The binder, a 124-residue nanobody, covered a mixed surface of strands, helices and loops on a YbaK/aminoacyl-tRNA synthetase-associated domain-containing protein from the Patescibacteria group, where hydrophobic side chains lay among basic ones. All structures and changes in binding were computed, and none was measured.

Target sequence: MEKIPTSSSCVERITVPHYLVRHDPVVTLNDVEKKLGVSRRVMVKTLLFQRADTGQYVLVALRGNDKIDRSKLARALEAERGDVLLVPRERVEQVIGLPFGGLRPFGHDPEKFKVVFDRAILENRTVFCSAGEPTQTLVIKPRDLVKISEGICRDICLQGD

Starting nanobody, numbered sequentially along the chain: QVQLQESGGGLVQAGDSLRLSCAASGRTDGLYIMGWFRQAPGKEREFVAGILLKLEGTHYADFVKGRFTISRDNVKNTVYLQMNSLKPEDTAVYYCAAEDPESTASSLDDADYWGQGTQVTVSS

The starting nanobody served as the working design until a variant replaced it. The first edit, P101M, changed a CDR3 proline that rested against target F128. The modelled interface deteriorated. Methionine met target V42 instead, while binder Y32 lost its contacts with target L36 and V38, and binder E102 its hydrogen bond to the target S39 backbone. The longer side chain probably displaced its neighbours.

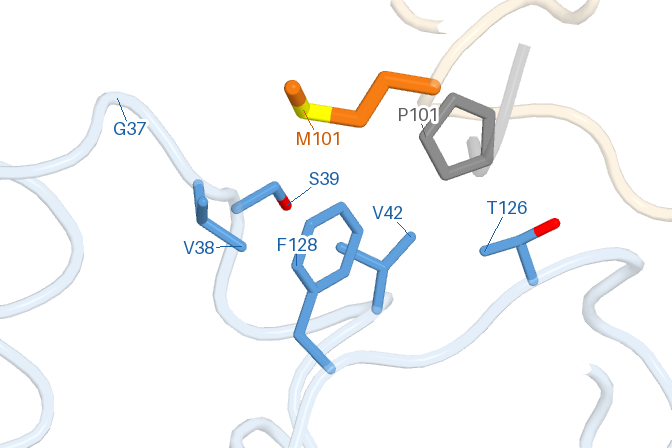
P101M is shown with target G37, V38, S39, V42, T126 and F128, with the old side chain gray, the new one orange and target residues blue. Dashes in these pictures mark polar contacts in a single prediction; the text follows the consensus of the predictions, so the two can differ.

Y32K and A111G came together. In CDR1, Y32 hydrogen-bonded to the target L36 backbone and lay against V38 and F128, whereas A111 in CDR3 only grazed target R125. The result was a predicted loss. Lysine scarcely reached target G37 and V38, and glycine stayed marginal. A new backbone bond between binder A105 and target E123 apparently could not offset the missing tyrosine contacts.

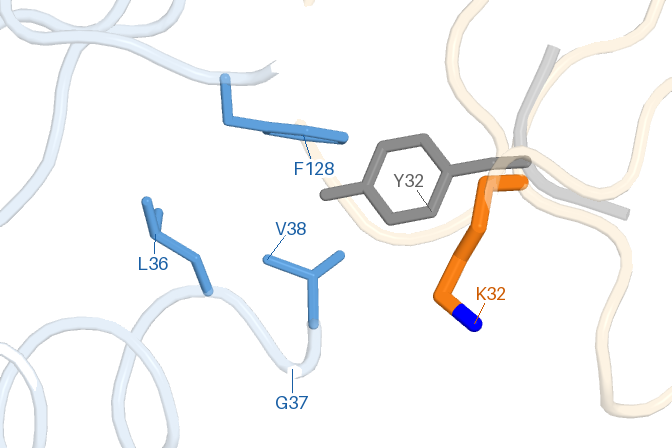
Y32K is shown with target L36, G37, V38 and F128.

S103Y and A105S altered CDR3 residues that both brushed target R125, with S103 also near target E123 and N124. The pair was predicted to destabilize the complex severely. No reliable binding geometry emerged, so contacts could not explain the result.

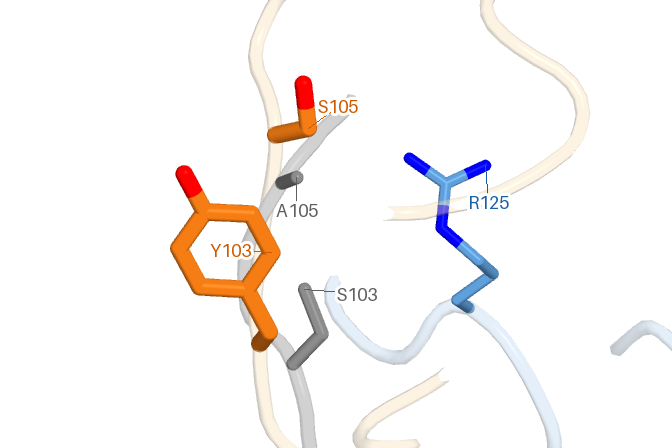
S103Y and A105S are shown with target R125.

P101V put valine in place of the proline lying on target F128. Predicted binding was essentially unchanged, and the edit was not kept. Valine retained F128 and added target T126, suggesting that a compact branched side chain fitted where methionine had not.

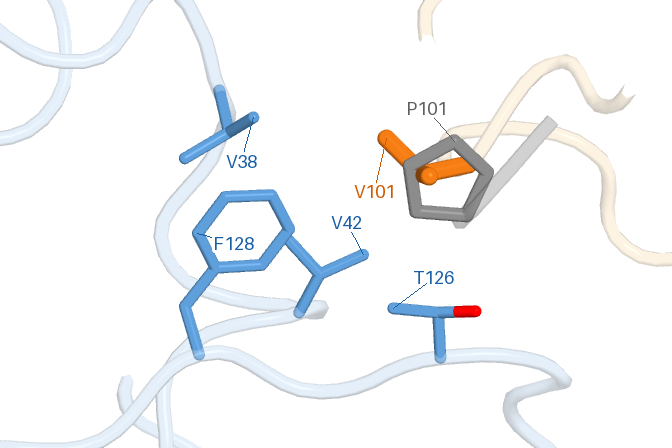
P101V is shown with target V38, V42, T126 and F128.

S103G removed the serine side chain that skirted target E123, N124 and R125. The variant was about level with the working design, which stayed in place. Glycine remained at the fringe, and binder D112 lost its packing against target R125 at no evident cost.

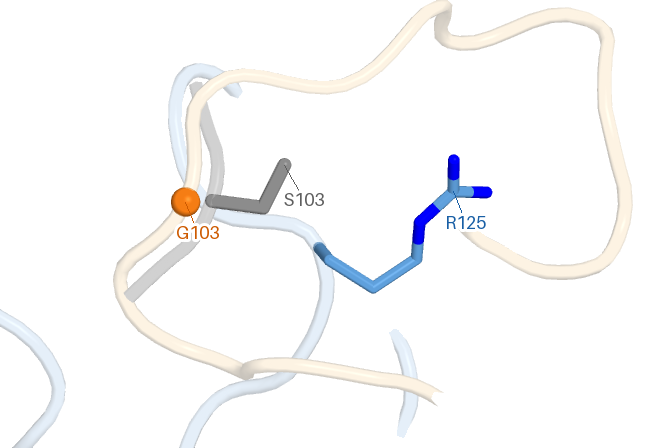
S103G is shown with target R125.

D100N neutralized a CDR3 aspartate that had no persistent target contact. The modelled interface improved, and this variant became the working design. Asparagine only grazed target R125, but neighbouring binder P101 gained a backbone-to-backbone hydrogen bond with that residue. The benefit may have been indirect, through the conformation of this acidic loop.

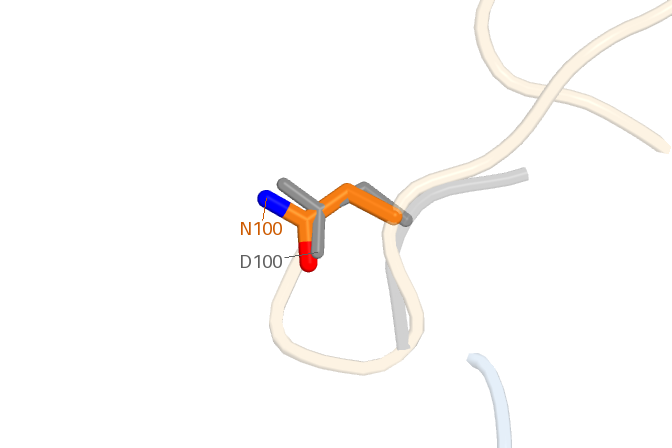
D100N is shown, with no target residue close enough to be drawn.

P101L was paired with A111W. The proline now lay against target T126 and F128, and both old residues hydrogen-bonded through their backbones to target R125. A large predicted loss followed. Leucine touched target V42, T126 and F128, while tryptophan made only glancing contacts. Binder D110 gained a backbone bond to R125, but S103 lost one, and E102 lost contact with target V42 and the S39 backbone. Added bulk at either position may have shifted CDR3.

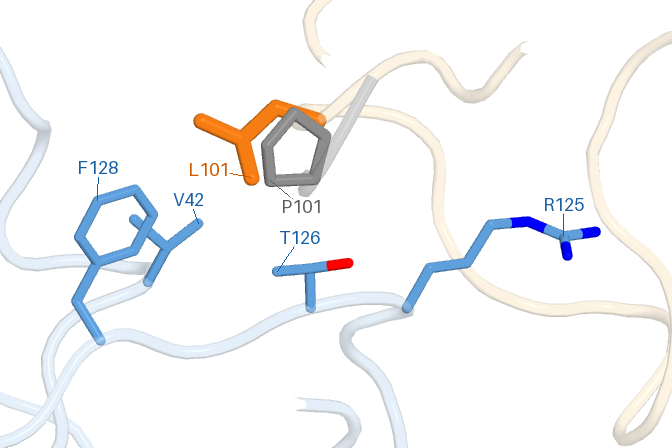
P101L is shown with target V42, R125, T126 and F128.

Y32S and G57L replaced the tyrosine that engaged target L36, V38 and F128 and a CDR2 glycine at the edge of target Y19. This variant was far inferior by the score and could not be placed on the target with confidence. Loss of the aromatic ring was a plausible cause, as with Y32K, although neither tyrosine edit was tested alone.

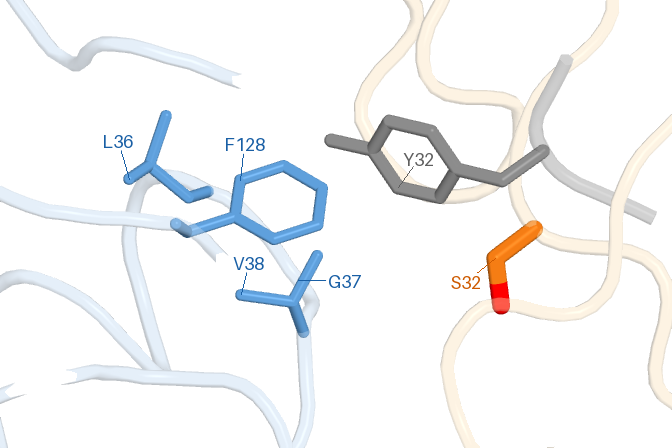
Y32S is shown with target L36, G37, V38 and F128.

S107T added a methyl group to a CDR3 serine that hydrogen-bonded to target R143. The edit was expected neither to help nor to hurt and was not retained. Threonine preserved the bond, consistent with both residues carrying a hydroxyl.

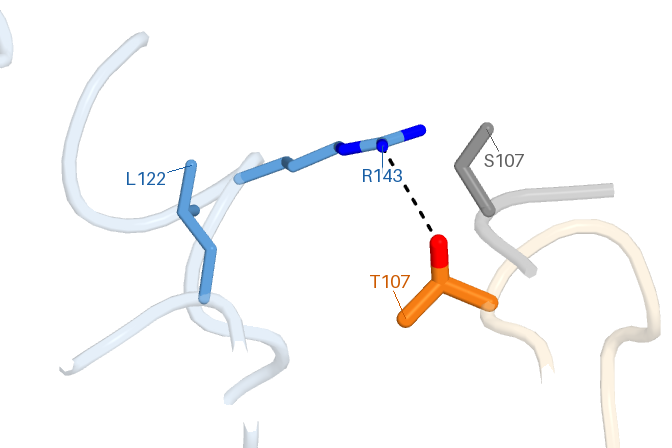
S107T is shown with target L122 and R143.

E56K reversed the charge of a CDR2 residue in faint contact with target L20 and V21. The modelled interface held steady, and the working design was unchanged. Lysine was equally peripheral, suggesting that charge mattered little there.

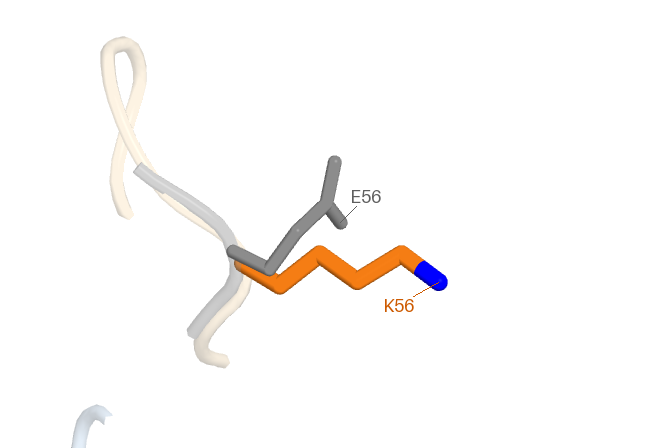
E56K is shown, with no target residue near enough to appear.

H59W accompanied A105Q. In CDR2, H59 lay along target P17, H18 and Y19 and hydrogen-bonded to the H18 backbone, while binder A105 rested on target R125. The edits were expected to hurt binding greatly. The model found no dependable arrangement of the complex, and either larger side chain might have crowded its site.

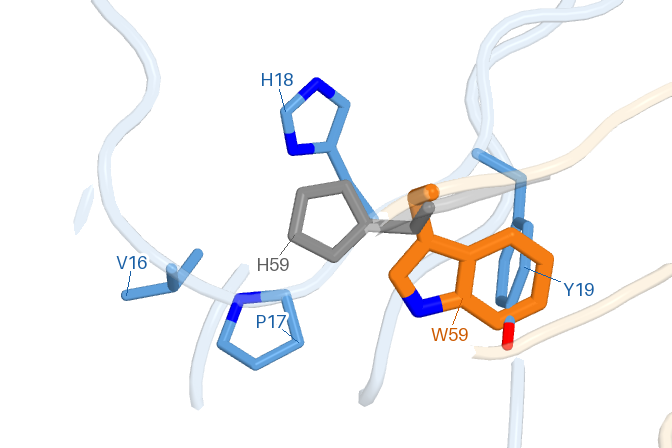
H59W is shown with target V16, P17, H18 and Y19, with the variant laid onto the earlier design's pose.

L55Y and H59F changed the CDR2 leucine lying against target V21 and L36 and the histidine bonded to target H18. The modelled interface deteriorated sharply, leaving the binder's position uncertain. Phenylalanine could offer no side-chain hydrogen bond, and tyrosine may have been too large for the leucine's site, but the two effects were not separated.

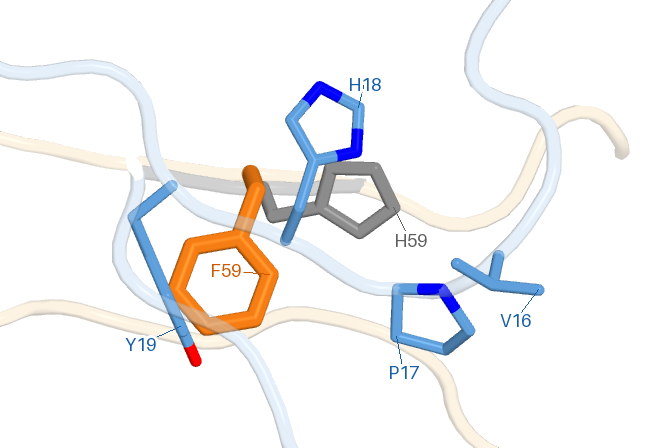
H59F is shown with target V16, P17, H18 and Y19, with the variant superimposed on the earlier design's pose.

P101V was then combined with S103H. Both old residues made backbone hydrogen bonds with target R125, and the proline also contacted T126 and F128. The pair was predicted to stabilize the complex and joined D100N in the working design. Valine kept the T126 and F128 contacts, histidine lightly touched target R41, and both backbone bonds disappeared. The salt bridge to target K141 passed from binder E99 to D110, and binder E102 left target V42. Because valine alone had been neutral before D100N, the gain may have reflected the histidine or a loop rearrangement requiring several edits.

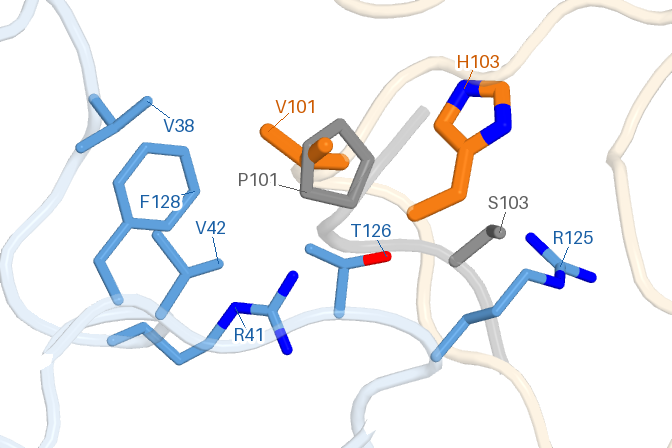
P101V and S103H are shown with target V38, R41, V42, R125, T126 and F128.

E99D and E102Q altered two CDR3 glutamates. E99 leaned on target R125 and hydrogen-bonded to T126, while E102 bonded to target S39 and, through its own backbone, R41. The predicted loss was large, and no trustworthy pose was obtained. Shortening one side chain or neutralizing the other probably disturbed these polar contacts, although both edits were chemically conservative.

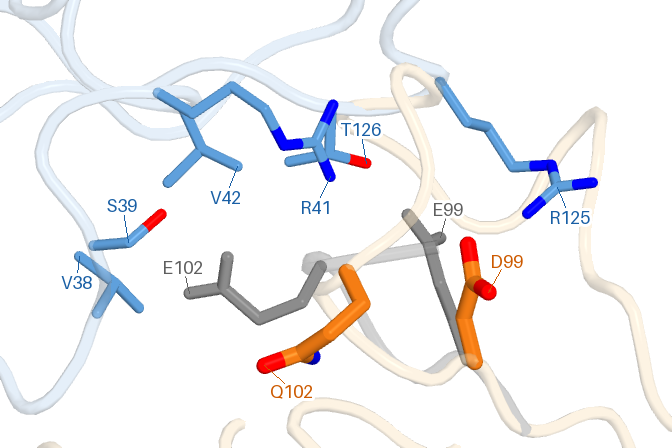
E99D and E102Q are shown with target V38, S39, R41, V42, R125 and T126, with the variant laid onto the earlier design's pose.

L52W and H59F replaced two CDR2 residues that both contacted target Y19, the histidine also engaging P17 and H18. By the score, the variant was greatly inferior. The binder adopted a different pose, with tryptophan against target L85, V87 and P88 and phenylalanine against P88, E90 and R91. The move suggested that the original site could not accommodate this aromatic pair.

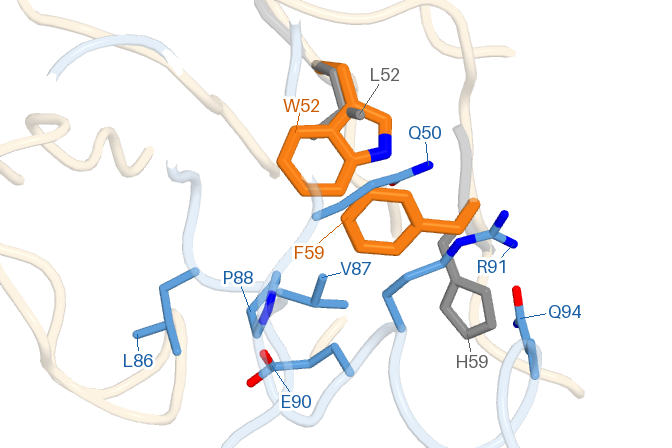
L52W and H59F are shown with target Q50, L86, V87, P88, E90, R91 and Q94, with the old binder laid onto the new pose.

H59T and L108G reduced the size of the histidine on target P17, H18 and Y19 and of a CDR3 leucine that just reached target R143. They produced a predicted gain and were carried forward. Threonine kept the H18 backbone bond and the contacts with H18 and Y19, binder framework residue F47 settled against P17, and glycine had no lasting target contact. A smaller polar residue at position 59 may have allowed a closer fit, though L108G could also have contributed.

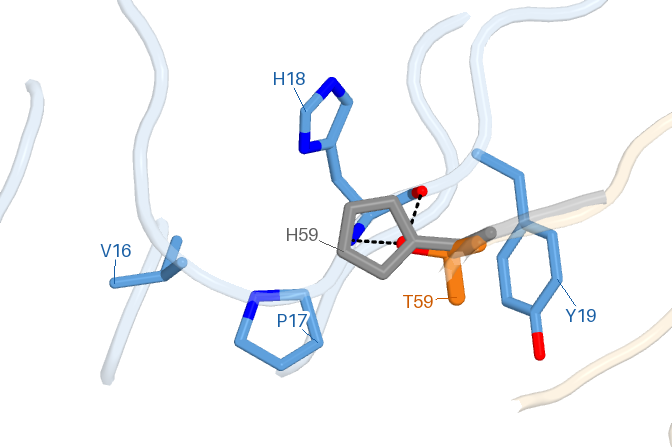
H59T is shown with target V16, P17, H18 and Y19.

E56W and G57Y enlarged the glutamate that brushed target L20 and V21 and the glycine beside target Y19. Predicted binding stayed about the same, and neither edit was kept. Tryptophan found no stable partner, whereas tyrosine lay along target Y19, L20 and V21 and hydrogen-bonded to the R22 backbone. Binder I51 gained a backbone bond to Y19, while binder I33 moved from Y19 to target T126. The added contacts thus brought no clear net benefit.

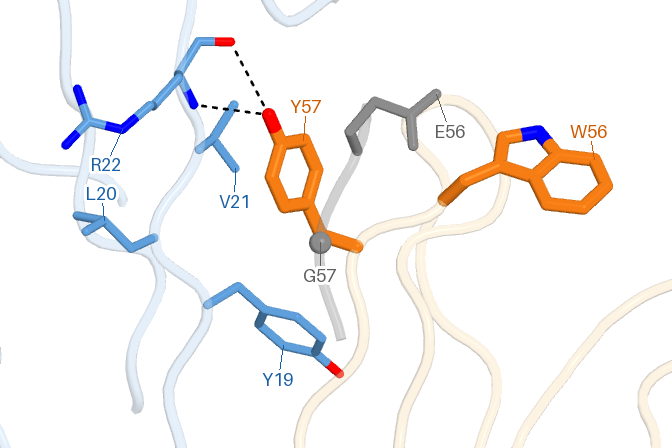
E56W and G57Y are shown with target Y19, L20, V21 and R22.

The best design overall carried H59T, D100N, P101V, S103H and L108G. It was far superior to the starting nanobody by the score, and its interface was predicted with confidence.

Final sequence: QVQLQESGGGLVQAGDSLRLSCAASGRTDGLYIMGWFRQAPGKEREFVAGILLKLEGTTYADFVKGRFTISRDNVKNTVYLQMNSLKPEDTAVYYCAAENVEHTASSGDDADYWGQGTQVTVSS

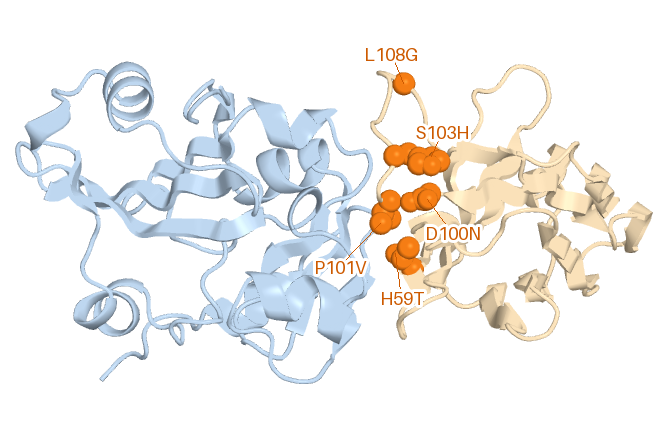
The whole final complex is shown with the target pale blue, the binder pale orange and the side chains that differ from the start as orange spheres.

Against this target, the predictions favored closely fitted hydrophobic contacts supported by acidic CDR3 residues. Binder I33 and L52 covered target Y19, F47 covered P17, and L55 covered V21 and L36. The preferred side chains were tyrosine at binder position 32 against target V38, a compact valine or proline at 101 against T126 and F128, and a modestly sized hydrogen-bonding residue such as threonine at 59 for the H18 backbone. Binder glutamates 99 and 102 supplied hydrogen bonds to target T126 and S39, and aspartates 110 and 112 formed salt bridges with target K141 and R125, whereas neutral asparagine was preferred at 100. Binder positions 56 and 107 tolerated the edits tried. The predictions argued against a long side chain at 101 and, on the evidence of paired edits only, against removing the ring at 32, altering the two glutamates, or placing large aromatic residues at 52, 55 or 59.